A binder for this site on a PilZ domain-containing protein faces a mixed chemical problem. It must cover β-strands bearing nonpolar side chains and exposed backbone groups while accommodating both acidic and basic residues nearby. All structures and binding outcomes here are computational estimates, and none has been measured.

Target sequence: MIWNYVREQKPRATNRRRYRRHTVAQMRAEIDQTKARIQDISEASVRVIGAPSWLVPGQGIAMRLIFPTPKKEIRIPIYGQVLRRSEIGLIVIYSRPLDHWSISFKTLIDAGHNLVSA

Starting sequence of the 84-residue helical minibinder: DEDEDEDEKEELVDRLMREQERARDRLQERFKKELGFSHPGDPAARAILRDDPNSPRARAIRAFLRLNNRMVRRFYLLFVAILQ

The predicted pose of the binder on its target:
Amino acid sequence: MIWNYVREQKPRATNRRRYRRHTVAQMRAEIDQTKARIQDISEASVRVIGAPSWLVPGQGIAMRLIFPTPKKEIRIPIYGQVLRRSEIGLIVIYSRPLDHWSISFKTLIDAGHNLVSA
Amino acid sequence: DEDEDEDEKEELVDRLMREQERARDRLQERFKKELGFSHPGDPAARAILRDDPNSPRARAIRAFLRLNNRMVRRFYLLFVAILQ
Repeated sequence: MIWNYVREQKPRATNRRRYRRHTVAQMRAEIDQTKARIQDISEASVRVIGAPSWLVPGQGIAMRLIFPTPKKEIRIPIYGQVLRRSEIGLIVIYSRPLDHWSISFKTLIDAGHNLVSA
Repeated sequence: DEDEDEDEKEELVDRLMREQERARDRLQERFKKELGFSHPGDPAARAILRDDPNSPRARAIRAFLRLNNRMVRRFYLLFVAILQ
């Protein structure tokens, strides 16, 4: 019953804005039981290296972004859609996972950059 | 208490992610049985979408992508509900 009332939601429009892309060491994407490497990420898209081969453009994906922080790994579930698969990785556009994502995203990215500042 | 509750929620999400993987496998088996491709990214399926986009087979391939996306979206909503 609950499944019949859930509206399908696609990531849209946010990928057309130009957001800064960040590279954070050891950032990963958990897809099914695979922890694939994130090459870079923005507020609205992520580039994944080593993602499962069955993922193709137009396909929806529920996955977790794994942000390394000094305290612990922060795992954020996202809903995205594959935009492109290329030799440089799988490009996934994703919807905002939280209210005020721009603020939360910047905080998580900054925390990841501080892990190796010593 | 709060740490134990968070571990239990994460464990439940991990189990549901495994259920999603099994559900995807079942959809891909139906796709293979009905259309003869291993998954929608099969080079032959991609060729049909590129070269014959208005064909019944192209429409069937897109229908399976929509079914997959609906299934995945429903799992995502469960993940969010559990972790909030």

Substitutions always refer to the binder. Each candidate is built from and compared with the parent sequence, the best design up to that point.

## Candidate 1: Q28E+R74T

Binder Gln28 only grazes target Trp54, and binder Arg74 has no stable contact. The candidate is expected to be a much weaker binder. No reliable pose emerges, and the sparse original contacts do not explain why.

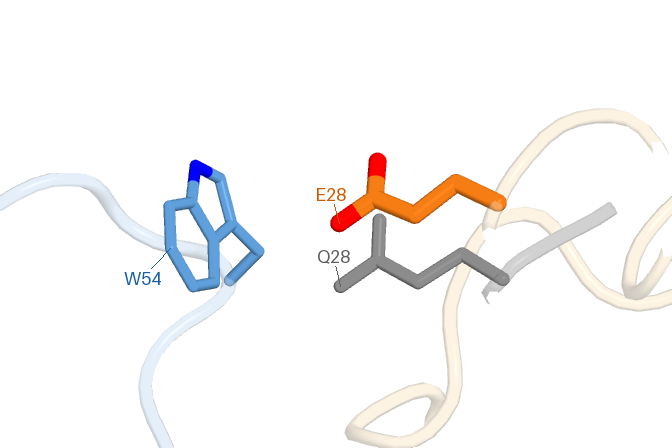
Q28E beside target Trp54, with the old side chain gray, the new one orange and target residues blue. Throughout, dashed lines are the polar contacts of just the one model drawn; a bond that most other predictions lack is treated as absent in the text.

## Candidate 2: E21N+N69Y

Binder Glu21 lies against the like-charged target Asp32 and hydrogen-bonds to Gln33. Binder Asn69 hydrogen-bonds to the backbone of target Gly58 and Gly60. Predicted affinity decreases sharply. The binder shifts, with Asn21 hydrogen-bonding to target Asp32 and Tyr69 merely brushing target Trp3. A bulky ring probably cannot replace the small amide against the backbone, although N69Y is not tested alone.

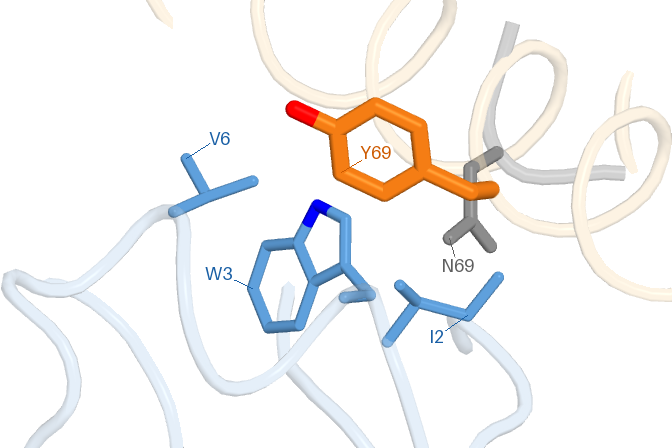
N69Y near target Ile2, Trp3 and Val6, with the old binder superimposed on the new pose.

## Candidate 3: E21K+Y76L

Binder Glu21 adjoins target Asp32 and Gln33, while binder Tyr76 covers target Pro77, Ile78 and Tyr79. Predicted affinity is essentially unchanged. In a shifted pose, Lys21 meets target Asp32 without a salt bridge, and Leu76 retains only target Tyr79. New packing by binder Val13, Met17 and Gln20 may compensate.

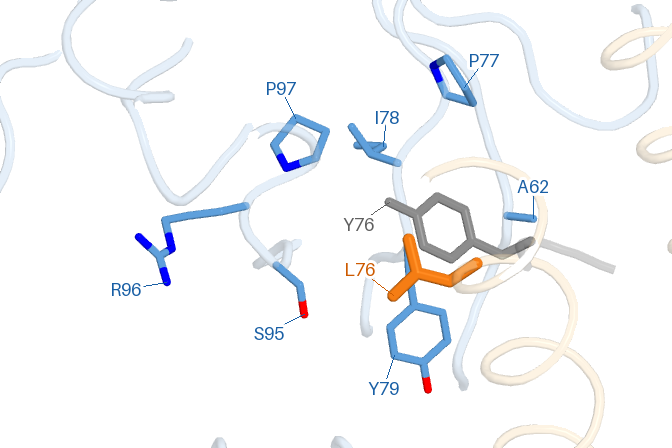
Y76L with target Pro77, Ile78, Tyr79 and their neighbors.

## Candidate 4: E21L+Y76F

The same binder residues change, Glu21 beside target Asp32 and Tyr76 over target Pro77 to Tyr79. The pair is predicted to be tolerated, leaving the parent sequence in place. Leu21 rests on target Asp32 and Gln33, and Phe76 on target Ile78 and Tyr79, suggesting that the hydroxyl of binder Tyr76 is dispensable.

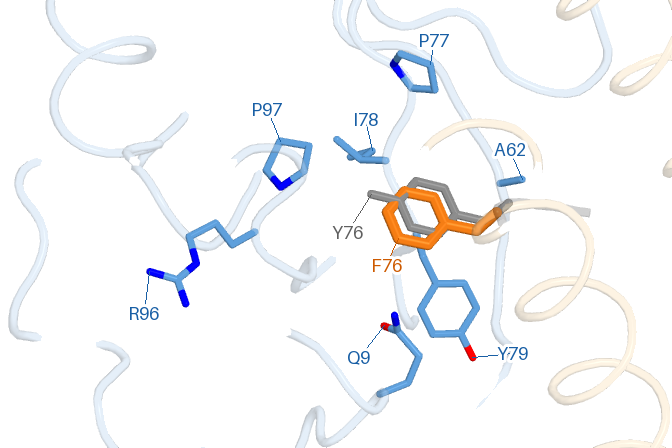
Y76F with target Pro77, Ile78, Tyr79 and surrounding residues.

## Candidate 5: R70H+F75E

Neither Arg70 nor Phe75 of the binder touches the target consistently. The result is a large predicted loss, with no dependable pose. Contacts offer no explanation, though replacing a hydrophobic ring with a charge might disturb the binder's own fold.

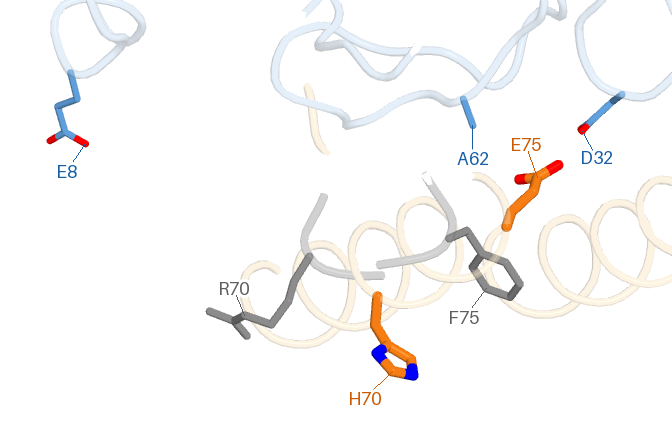
F75E and R70H with target Glu8, Asp32 and Ala62.

## Candidate 6: E10Q+Q28Y

Binder Glu10 forms a salt bridge with target Arg64, and binder Gln28 skims target Trp54. Predicted affinity increases, and this candidate becomes the parent sequence. Gln10 hydrogen-bonds to target Arg64 and to the backbone of target Arg75. Tyr28 packs against target Trp54 and hydrogen-bonds to Gln59, and binder Asp3 gains a salt bridge with target Lys72. Either the amide, which both donates and accepts hydrogen bonds, or the added aromatic surface could be responsible.

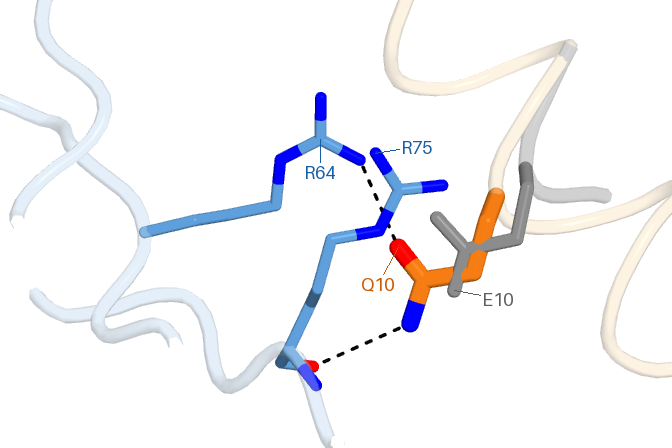
E10Q with target Arg64 and Arg75.

## Candidate 7: V13A+R46A

Binder Val13 rests on target Arg64, while binder Arg46 lightly touches target Val56 and Pro57. The pair is predicted to be severely damaging, and no pose can be assigned with confidence. Shortening these side chains may remove support from the interface or from the binder's helices.

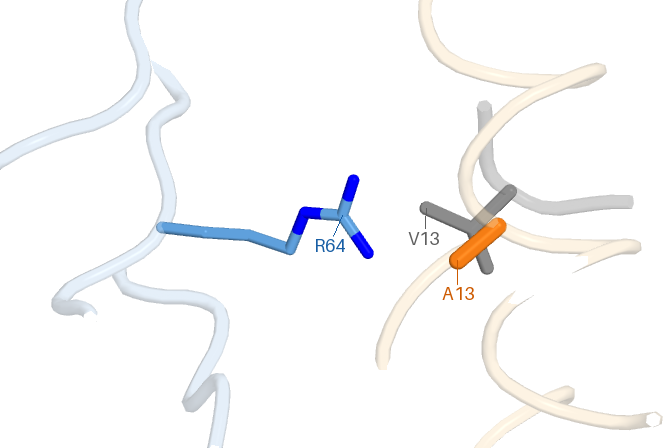
V13A beside target Arg64.

## Candidate 8: R24I+R73M

Binder Arg24 forms a salt bridge with target Asp32 and leans on Trp54, while binder Arg73 lies against target Tyr79. This candidate is expected to be a weaker binder. Met73 preserves the packing, but Ile24 makes no lasting contact, so the lost interactions of Arg24 are a plausible cause.

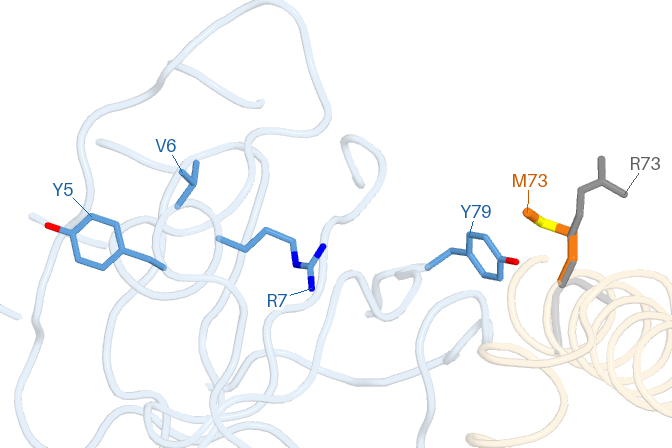
R73M with target Tyr5, Val6, Arg7 and Tyr79.

## Candidate 9: P40V+V72T

Binder Pro40 contacts target Val56, and binder Val72 sits on target Ile61, Ala62 and Tyr79. Little changes in predicted affinity, and the parent sequence stays. Both replacements keep these contacts, threonine presumably because it shares valine's branched shape.

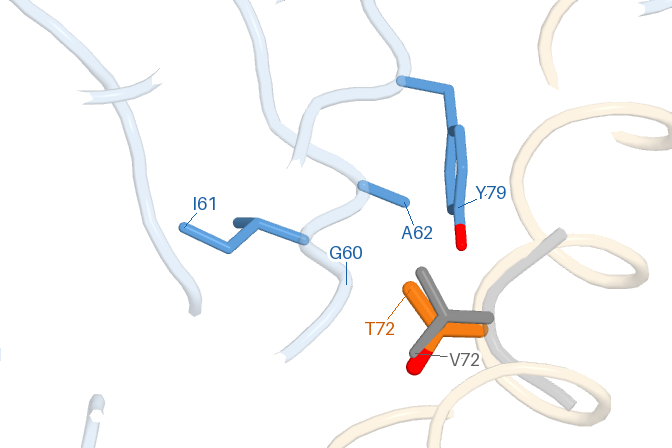
V72T with target Gly60, Ile61, Ala62 and Tyr79.

## Candidate 10: Q10E+E21V

Binder Gln10 hydrogen-bonds to target Arg64 and Arg75, and binder Glu21 adjoins target Asp32 and Gln33. The pair is predicted to be neutral and is not retained. Glu10 restores the salt bridge with target Arg64, and Val21 packs against the partners of Glu21. Tyr28 may therefore account for much of the earlier predicted gain, unless Val21 offsets a cost of the reversion.

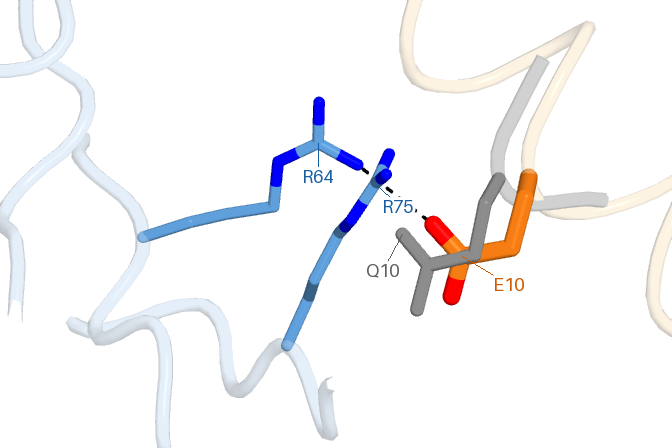
Q10E with target Arg64 and Arg75.

## Candidate 11: R73Q+L83A

Binder Arg73 and Leu83 pack against target Tyr79 and Pro77, respectively. A predicted loss follows. Gln73 adds a hydrogen bond to target Tyr79, but Ala83 scarcely reaches target Pro77, and binder Gln10 loses its backbone-mediated hydrogen bonds. Reduced nonpolar contact may outweigh the new bond.

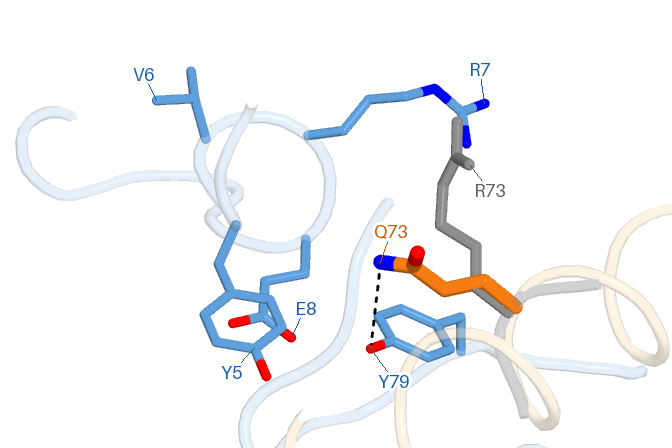
R73Q with target Tyr5 to Glu8 and Tyr79.

## Candidate 12: D3E+F79D

Binder Asp3 pairs with target Lys72, and binder Phe79 touches target Ala62 and Pro77. Predicted affinity holds steady, and the parent sequence is kept. Glu3 loses the salt bridge and Asp79 has no persistent contact. Either the original contacts contribute little, or new packing of binder Leu77 and Leu83 on target Arg7 and Tyr5 compensates.

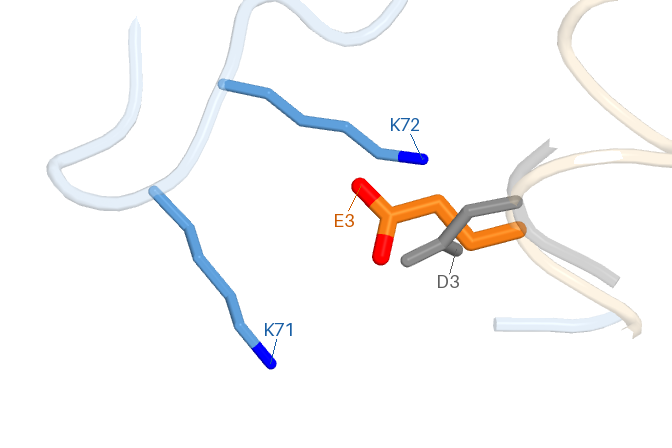
D3E with target Lys71 and Lys72.

## Candidate 13: E21K+F79R

Binder Glu21 borders target Asp32 and Gln33, and binder Phe79 meets target Ala62 and Pro77. Predicted affinity decreases. Lys21 again forms no salt bridge, Arg79 makes only glancing contacts, and binder Asn69 loses its bond to target Gly58. Since Lys21 and Asp79 each appear in tolerated candidates, the long cationic Arg79 may fit poorly near the target's arginines.

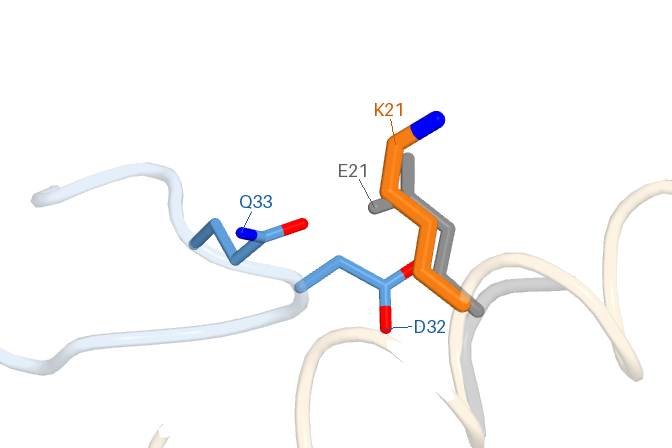
E21K with target Asp32 and Gln33.

## Candidate 14: R73E+Y76R

Binder Arg73 contacts target Tyr79, and binder Tyr76 spans target Pro77 to Tyr79. The combination is predicted to be strongly damaging. The pose moves, Glu73 disengages, Arg76 keeps only target Tyr79, and binder Tyr28 and Asn69 each lose a hydrogen bond. Leu76 makes the same reduced contact in a tolerated candidate, so the altered charges are the likelier problem.

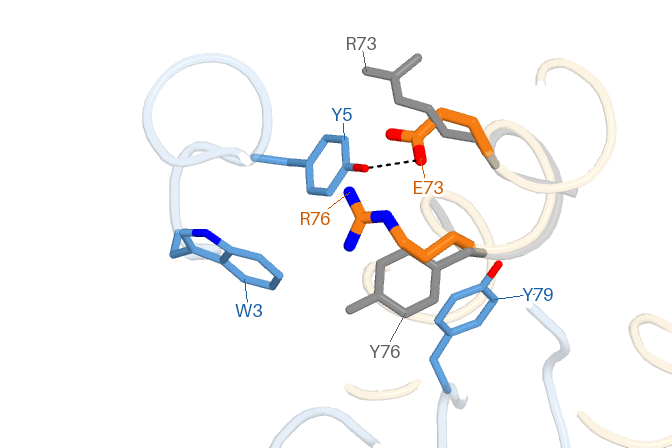
Y76R and R73E with target Trp3, Tyr5 and Tyr79, with the old binder superimposed on the new pose.

## Candidate 15: Q20M+E21S

Binder Gln20 hardly reaches target Ala62, while binder Glu21 sits near target Asp32 and hydrogen-bonds to Gln33. The pair is predicted to be advantageous and becomes the parent sequence. Met20 packs on target Ala62, and Ser21 hydrogen-bonds to both target Asp32 and Gln33. Other candidates lacking Glu21 show no predicted gain, so relief of repulsion alone seems insufficient. The added packing, the small hydroxyl side chain or both may matter.

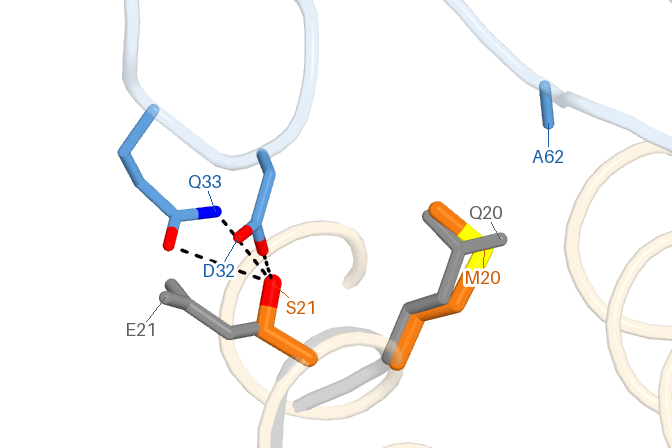
E21S and Q20M with target Asp32, Gln33 and Ala62.

## Candidate 16: E6Y+L83F

Binder Glu6 brushes target Tyr5, and binder Leu83 packs on target Tyr5 and Pro77. There is no clear predicted gain or loss, so the parent sequence stands. Tyr6 meets target Lys72 and hydrogen-bonds to the backbone of target Arg75, whereas Phe83 only grazes target Pro77. The effects may cancel.

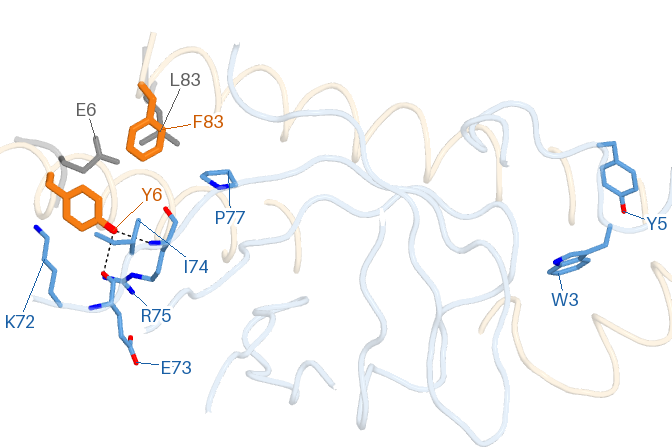
E6Y and L83F with target Tyr5, Lys72, Arg75, Pro77 and their neighbors.

## Candidate 17: P40F+L67E

Binder Pro40 now lightly touches target Trp54 and Val56, and binder Leu67 has no regular contact. The substitutions are predicted to be tolerated but are not carried forward. Phe40 packs against target Val56 and Gln59, Glu67 stays clear of the target, and binder Leu83 loses target Tyr5. The extra loop contact appears to add little.

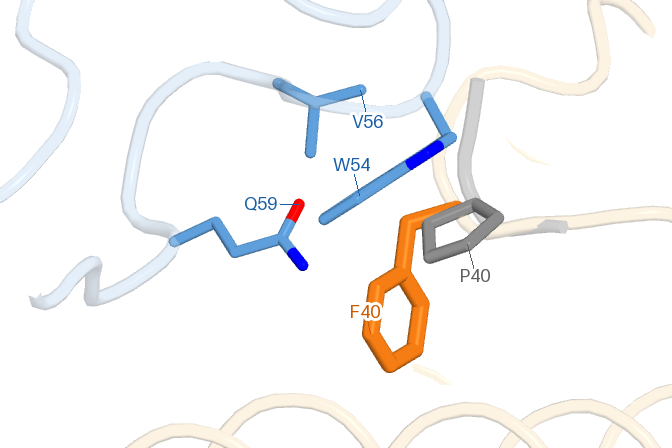
P40F with target Trp54, Val56 and Gln59.

## Candidate 18: E19L+P40F

Binder Glu19 makes no sustained contact, and binder Pro40 skims target Trp54 and Val56. Predicted affinity is comparable to that of the parent sequence, which is retained. Leu19 remains outside the interface and Phe40 again covers target Val56 and Gln59, reinforcing the inference that this loop position is permissive.

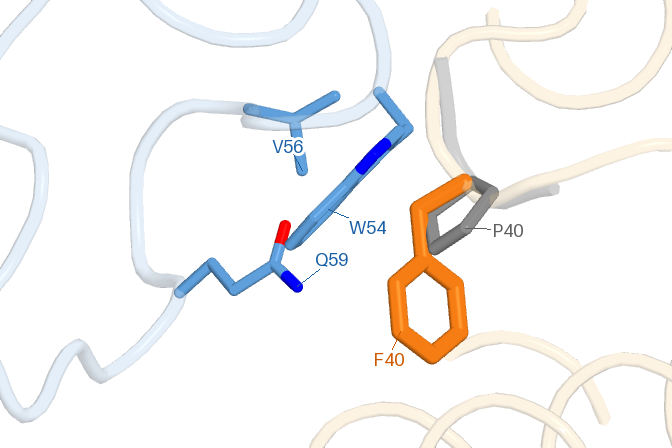
P40F beside target Trp54, Val56 and Gln59.

## What the predictions favor

The best design is candidate 15, which carries E10Q+Q20M+E21S+Q28Y. It has a confidently modelled interface and is expected to be a much stronger binder than the starting design.

Final sequence: DEDEDEDEKQELVDRLMREMSRARDRLYERFKKELGFSHPGDPAARAILRDDPNSPRARAIRAFLRLNNRMVRRFYLLFVAILQ

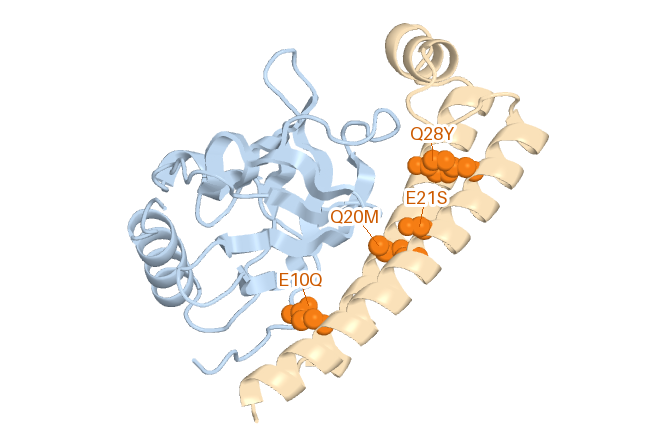
The final complex, with the target pale blue, the binder pale orange and side chains that differ from the start as orange spheres.

Because every candidate pairs two substitutions, preferences at single positions remain inferences. Along the binder's third helix, the predictions favor a small amide at 69 for the backbone of target Gly58 and Gly60, and a compact branched residue at 72. They also favor arginine at 73 against target Tyr79, an aromatic or leucine at 76, and a sizeable nonpolar residue at 83 near target Pro77.

Along the first helix, they favor glutamine or glutamate at 10 and valine at 13 against target Arg64. Methionine at 20 covers target Ala62, serine at 21 and arginine at 24 engage target Asp32, and tyrosine at 28 meets target Trp54 and Gln59.

Changes to avoid, on these predictions, include a bulky ring at binder position 69, arginine at 76 or 79, and truncation to alanine at 13, 46 or 83. The pairs Q28E+R74T and R70H+F75E also carry large predicted losses, so residues with little target contact cannot be assumed free to vary.